Designing a minibinder against ammonia monooxygenase

A tryptophan on a beta strand of ammonia monooxygenase, from Pseudomonadota, offers a binder a broad aromatic ring to lean against. Around it lie more nonpolar side chains, histidines and acidic groups. The binder is a helical protein of 91 residues. The structures and outcomes described here all come from computation, and none has been measured in an experiment.

Target sequence: MDEILSSKLHKMDGIYLHWCPGCKQEHWIFVDEPSGTGARWSYNGNPEIPTFSPSVNIVGQCHYFITNGQIQFCGDSKHELAGQTVPLPNMPH

Starting binder: GLDLEGLSPAGARRALARNQRKQRMVLRVIRRIVRRRGLRFTAENAAAGIVQLRALAREEVGKRVPLTPEMLDVTDEVVRNWLAVASPPPQ

A model of the two together, with the target as the first chain:
Amino acid sequence: MDEILSSKLHKMDGIYLHWCPGCKQEHWIFVDEPSGTGARWSYNGNPEIPTFSPSVNIVGQCHYFITNGQIQFCGDSKHELAGQTVPLPNMPH
Amino acid sequence: GLDLEGLSPAGARRALARNQRKQRMVLRVIRRIVRRRGLRFTAENAAAGIVQLRALAREEVGKRVPLTPEMLDVTDEVVRNWLAVASPPPQ
Repeated sequence: MDEILSSKLHKMDGIYLHWCPGCKQEHWIFVDEPSGTGARWSYNGNPEIPTFSPSVNIVGQCHYFITNGQIQFCGDSKHELAGQTVPLPNMPH
Repeated sequence: GLDLEGLSPAGARRALARNQRKQRMVLRVIRRIVRRRGLRFTAENAAAGIVQLRALAREEVGKRVPLTPEMLDVTDEVVRNWLAVASPPPQ
């Protein structure tokens, strides 16, 4: 069962889950265990206004930063929010 | 994809919302499978991993709802997410 940290952020073991409004899908950020590329991200410990560092690049799909509860999409993202910054949305039900 | 032709704007919004709920259900099933089976995806196993995960999801989802092709396409996105990279490199 997932641990609900806030309306915006859930946790599954060493992985943090958030909603991506660009991809219209949940994304997984690997903090306490590595991703398939061996990458790990830093998390500021604040589930209400999270920061993850550095960027997350799902190559060919979505490239973004989460800083103080805002999600900033890089211009190479393949969706309508590329290059825009929006508030990190609530996880859907 | 999803066919919205012939729908009013309100009808199209409702159809999109229904499809998104189905996709979220598929993603939750996929997450449970990955956790339960201890699946890990890397660049070397990604193609085989997608095939395996689609088959497992088809079996699990097919027990609950009728399958559509786009419902299983989200499995590829999960595997792609596992292959995310950082820039610059993490710590």

At the start, the binder's V34, V78, N81 and W82 surround that tryptophan, the target's W28. Each round mutates the working design, the best binder so far, and is judged against it.

The first round combines R31->I, L83->N and Q91->R. R31 forms salt bridges with the target's D2 and E26 and touches its M12, L17 and W28; L83 rests on target G36, and Q91 has no lasting partner. Predicted binding stays about level, so the starting design is kept. The pose shifts, I31 meets target M12 and I15, and positions 83 and 91 make little contact. New contacts from the binder's Q20 may offset the lost bridges.

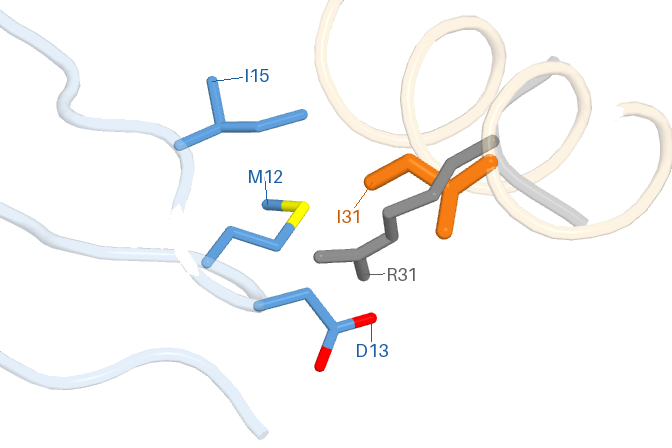
R31->I near target M12, D13 and I15, with the old binder laid onto the new pose, the old side chain gray, the new one orange and target residues blue. Dashes in these pictures mark polar contacts in a single prediction; the description keeps to bonds found in a majority of the models.

R40->N replaces a loop arginine that pairs with the target's E33. The binder is predicted to bind far more tightly, and this becomes the working design. N40 has no regular partner, but the pose shifts: binder R31 leaves target D2 and takes over E33, while binder Q23 and L27 reach target W28. Removing a rival for E33 may let the first helix settle better.

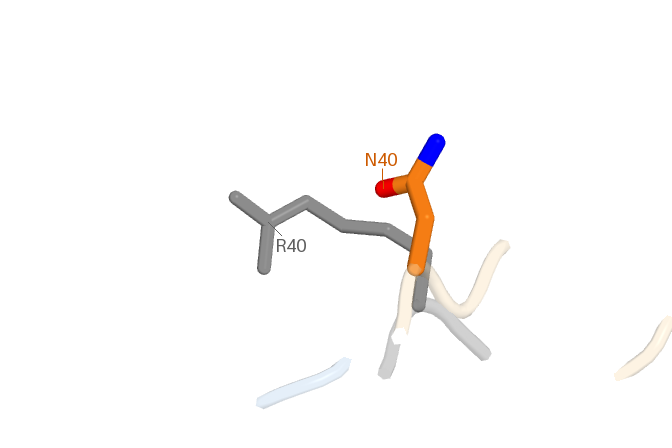
R40->N, with the old binder laid onto the new pose and no target residue near enough to draw.

Q20->R changes a first-helix residue that only grazes the target's D2, L17 and E26. The modelled interaction gets stronger, and the mutation is carried forward. R20 bridges to target D2 and E26, hydrogen-bonds to H10 and lies against M12 and L17. Its length and charge probably suit this mixed acidic and nonpolar patch.

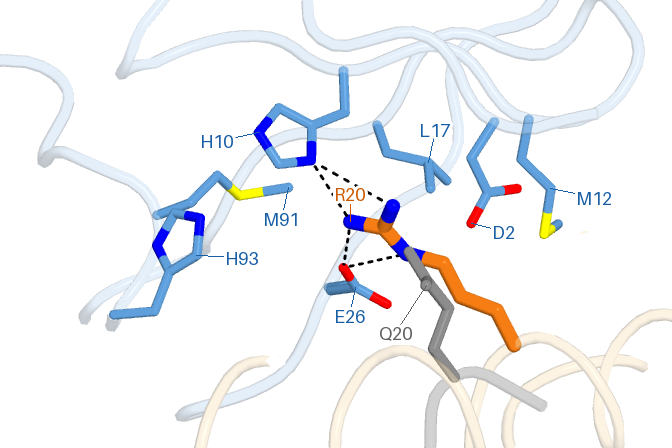
Q20->R among target D2, H10, M12, L17 and E26.

V85->T alters a residue that touches the target's T37 and V59 and pairs backbone to backbone with its N57. The swap is predicted to be harmless but no help, and valine stays. T85 loses the packing yet keeps the backbone bond, which may be what matters more here.

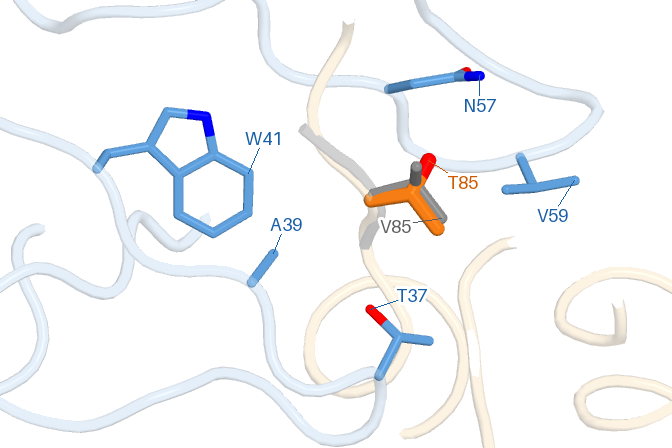
V85->T beside target T37, N57 and V59.

W82->Y shrinks a ring that contacts the target's F30 and G36, with a backbone bond to the latter. Expected affinity hardly moves, and tryptophan is retained. Y82 keeps its hold on G36, suggesting that the lost F30 contact is dispensable.

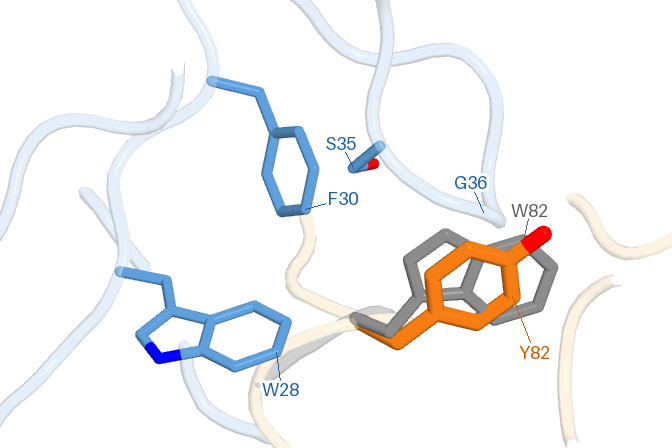
W82->Y near target F30 and G36.

R20->E, F41->W and E77->L come together. R20 holds the patch around the target's D2, H10 and E26, F41 touches target T37, and E77 lies against target Q25. The result is a predicted gain, and all three enter the working design. E20 keeps the hydrogen bond to target H10 and the packing with L17, though it sits near the like charge of E26. The binder's W41 only skims the target, and L77 still meets Q25. Elsewhere, binder L16, L27 and R31 gain target M91, M12 and D13, respectively. No single mutation can be credited, but position 20 evidently need not be positive.

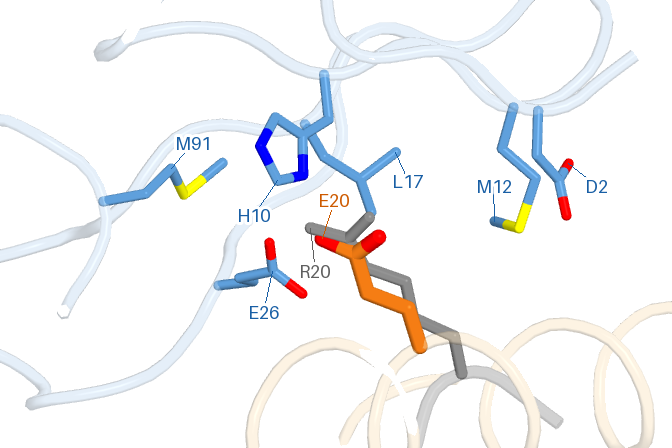
R20->E among target D2, H10, L17 and E26.

The next round makes A12->H, E20->F and S87->Q. A12 touches the target's H93, E20 bonds to its H10, and S87 bonds to its S55 and H63. This variant is expected to be a weaker binder and is dropped. H12 loses H93, F20 packs into its patch without the H10 bond, and Q87 adds a bond to target N57. The first-helix losses may outweigh that addition, though the effects cannot be separated.

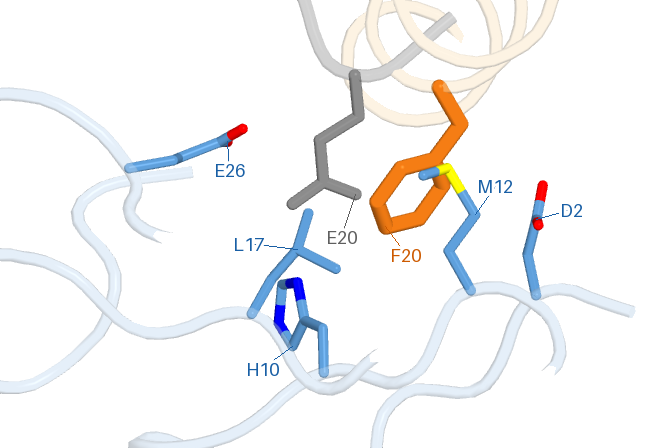
E20->F against target D2, H10, M12 and L17.

A43->Y enlarges a loop residue in glancing contact with the target's T37. The mutation is predicted to be harmful and is discarded. Y43 gains nothing, while the distant binder residues L2, A12 and L16 lose contacts. The local contacts do not explain why.

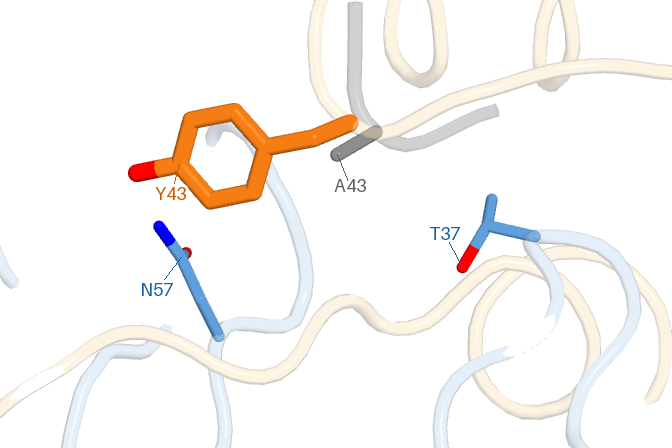
A43->Y near target T37 and N57.

L77->F puts a ring in place of the leucine lying against the target's Q25. The binder is predicted to bind more weakly, so leucine stays. F77 reaches further, adding target H27, I58 and Q61, but binder A12 and L16 lose their partners. Extra bulk on the third helix may pry the first one loose.

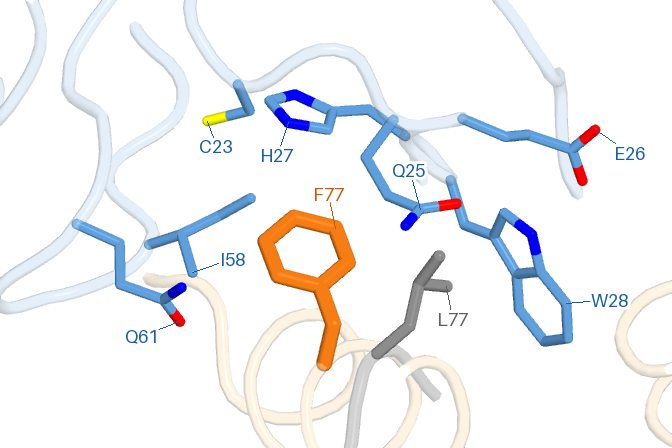
L77->F among target Q25, H27, I58 and Q61.

R13->K shortens a side chain resting on H93, the target's terminal residue. The modelled interaction is essentially unchanged, and arginine remains. K13 merely brushes target P92 and H93, so the original contact probably adds little.

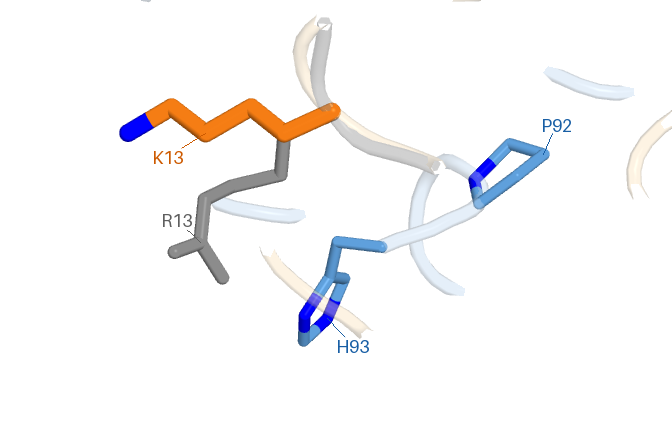
R13->K beside target P92 and H93.

R13->Q removes the charge from that same neighbor of target H93. Predicted binding again holds steady, and the working design stands. Q13 maintains the contact, and a positive charge seems unnecessary here.

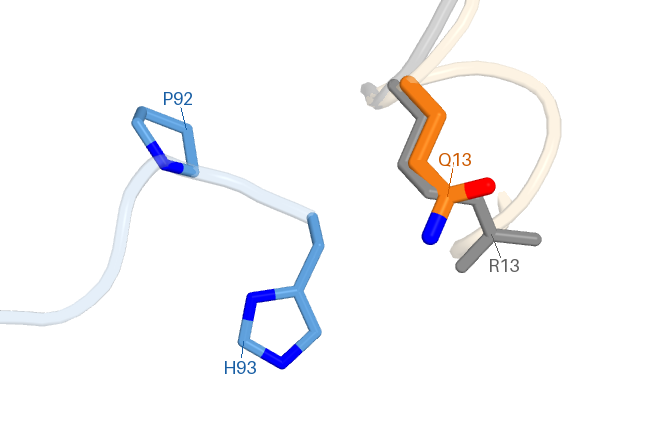
R13->Q beside target P92 and H93.

E20->K, A43->M and N81->A are tried jointly. E20 bonds to the target's H10, A43 grazes its T37, and N81 touches its H27 and W28 while hydrogen-bonding to the W28 backbone. The set brings a predicted loss and is not kept. K20 preserves the H10 bond and M43 makes scant contact, while A81 gives up both H27 and the backbone bond. Losing that anchor is a plausible cause, but so is added bulk at position 43.

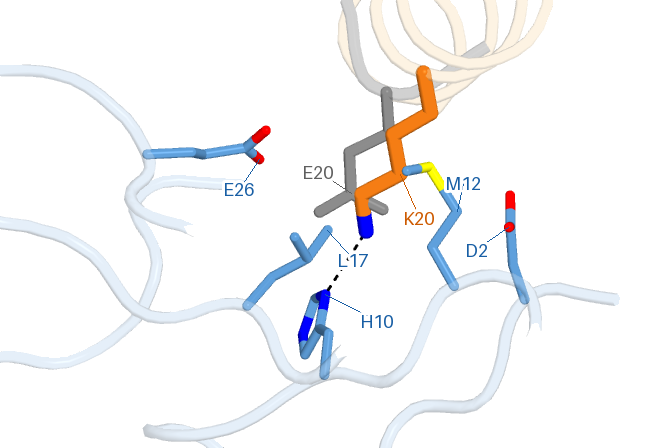
E20->K near target D2, H10, M12 and L17.

R13->L places a nonpolar side chain where arginine meets the target's H93. The modelled interaction gets weaker, and the mutation is rejected. L13 scarcely reaches the target, and binder L2, L4 and A12 lose their contacts as L16 finds new ones. Since lysine and glutamine are tolerated, this position seems to prefer a long polar side chain.

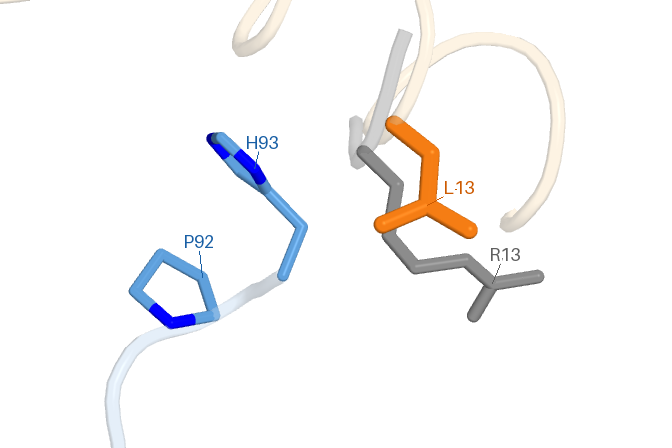
R13->L near target P92 and H93, with the old binder laid onto the new pose.

L16->Y replaces a leucine that touches the target's E26 and M91. A weaker binder is expected, so L16 is retained. Y16 hydrogen-bonds to E26 and adds target H10 and H93, but binder E20 loses its packing with H10 and E26. The ring probably crowds its neighbor.

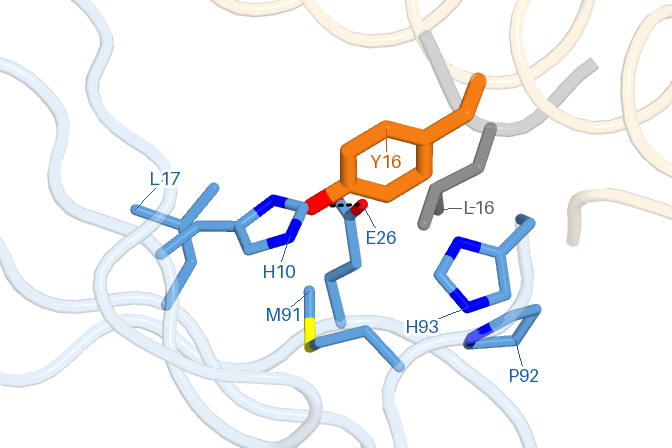
L16->Y among target H10, E26, M91 and H93.

R31->K, R80->V and A86->V follow as a group. R31 bridges to the target's D13 and E33, R80 bonds to the backbone of its V59, and A86 touches its W41 and P54. There is no clear predicted gain or loss, and none is adopted. K31 keeps only E33, V80 leans on target I58, and V86 keeps alanine's partners. These positions appear tolerant, although opposing effects could cancel.

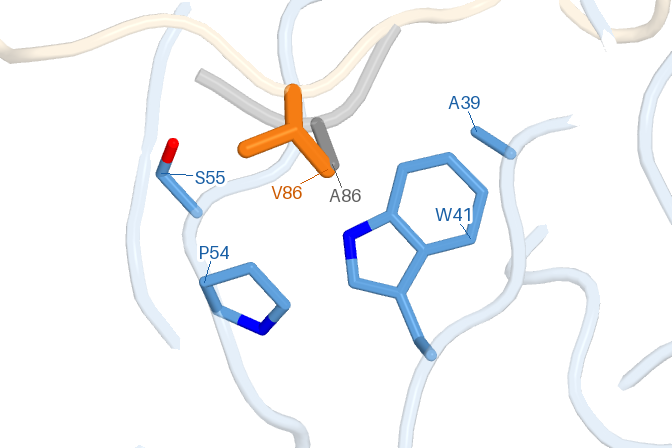
A86->V beside target W41 and P54.

L27->D puts an acid where leucine contacts the target's M12 and W28. It is predicted to be harmless, without displacing the working design. D27 still touches W28, but M12 is lost, as is the bridge from binder R31 to target D13. The contacts do not explain why this costs so little.

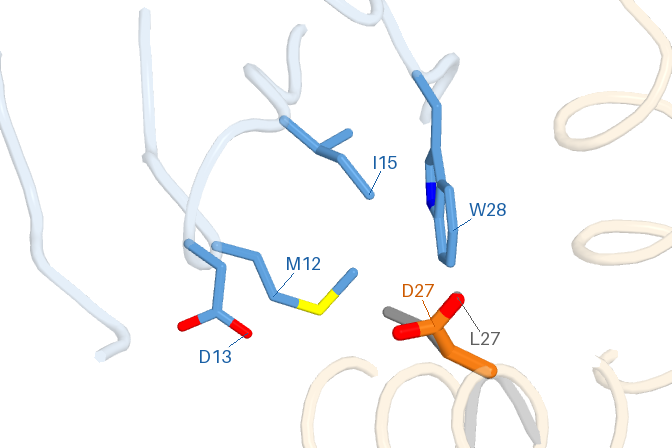
L27->D near target M12, D13 and W28.

R24->K alters an arginine that bridges to the target's D2 and D13 and lies against its M12. Despite the conserved charge, the binder is predicted to bind far more weakly, and arginine stays. K24 keeps D2 and M12 but misses D13, and binder L2, A12 and L16 lose contacts. The first helix may be seated differently.

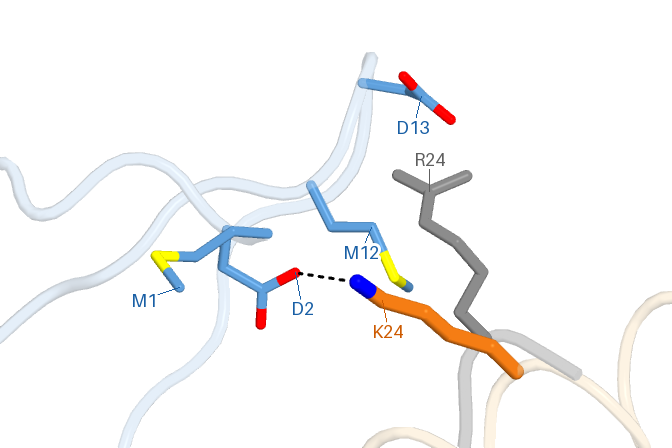
R24->K near target D2, M12 and D13.

R24->A strips away most of that side chain, which spans target D2, M12 and D13. Expected binding is about the same, and the working design is kept. A24 touches only M12, and binder Q23 now joins it there. The salt bridges thus appear dispensable, and a missing bridge alone cannot account for lysine's large predicted loss.

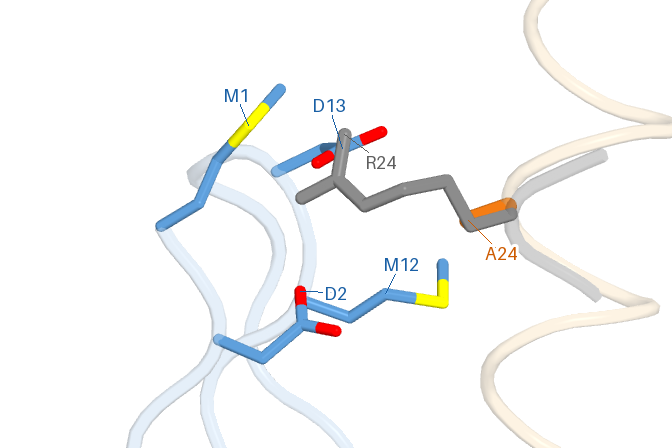
R24->A near target D2, M12 and D13.

P9->K replaces a first-helix proline that lightly touches the target's H93. The change is predicted to be harmful and is set aside. K9 finds no partner, and binder L2, L4 and A12 lose target W19, P92 and H93, respectively. Proline's rigidity may help hold the binder's N-terminal segment in place.

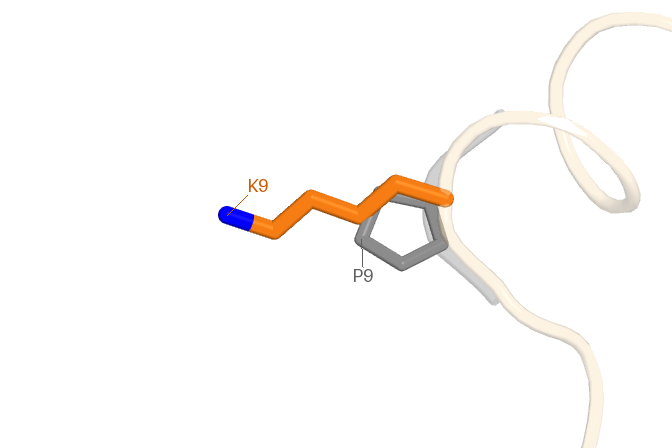
P9->K, with the old binder laid onto the new pose and no target residue near enough to draw.

The best design overall comes from the sixth round and differs from the start by Q20->E, R40->N, F41->W and E77->L. It is predicted to bind far more tightly than the starting binder, and its interface is modelled with confidence.

Final binder: GLDLEGLSPAGARRALARNERKQRMVLRVIRRIVRRRGLNWTAENAAAGIVQLRALAREEVGKRVPLTPEMLDVTDLVVRNWLAVASPPPQ

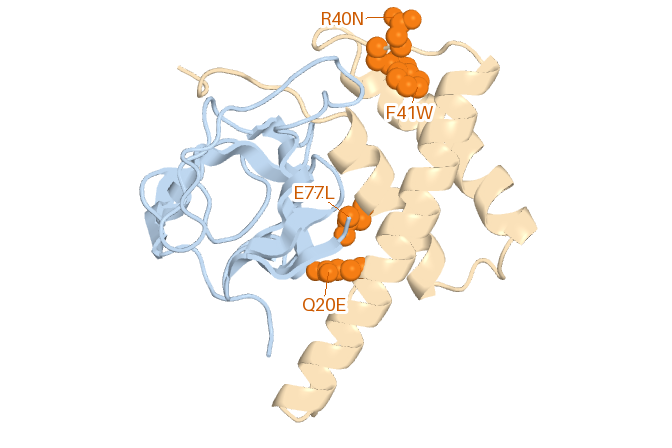
The final complex, with the target pale blue, the binder pale orange and the side chains that differ from the start as orange spheres.

The predictions favor a binder that surrounds the target's W28, here using Q23, L27, V78 and N81, with the asparagine bonded to its backbone. Binder residues 82 to 87 add backbone hydrogen bonds along target S35 to T37, S55 and N57, and tolerate some side-chain changes, such as tyrosine at 82 or threonine at 85. On the first helix, the favored choices are proline at 9, a long polar residue at 13, leucine at 16, and a partner for target H10 at 20, whose charge is negotiable. Arginine or alanine serves at 24. Target E33 is best met by a positive residue at 31, with asparagine rather than arginine at 40.

The predictions disfavor lysine at binder positions 9 and 24, leucine at 13, and aromatic rings at 16, 43 and 77. Extra local contacts are a poor guide on this target: the predicted losses repeatedly coincide with the binder's N-terminal region losing its hold on target W19 or on the tail from M91 to H93.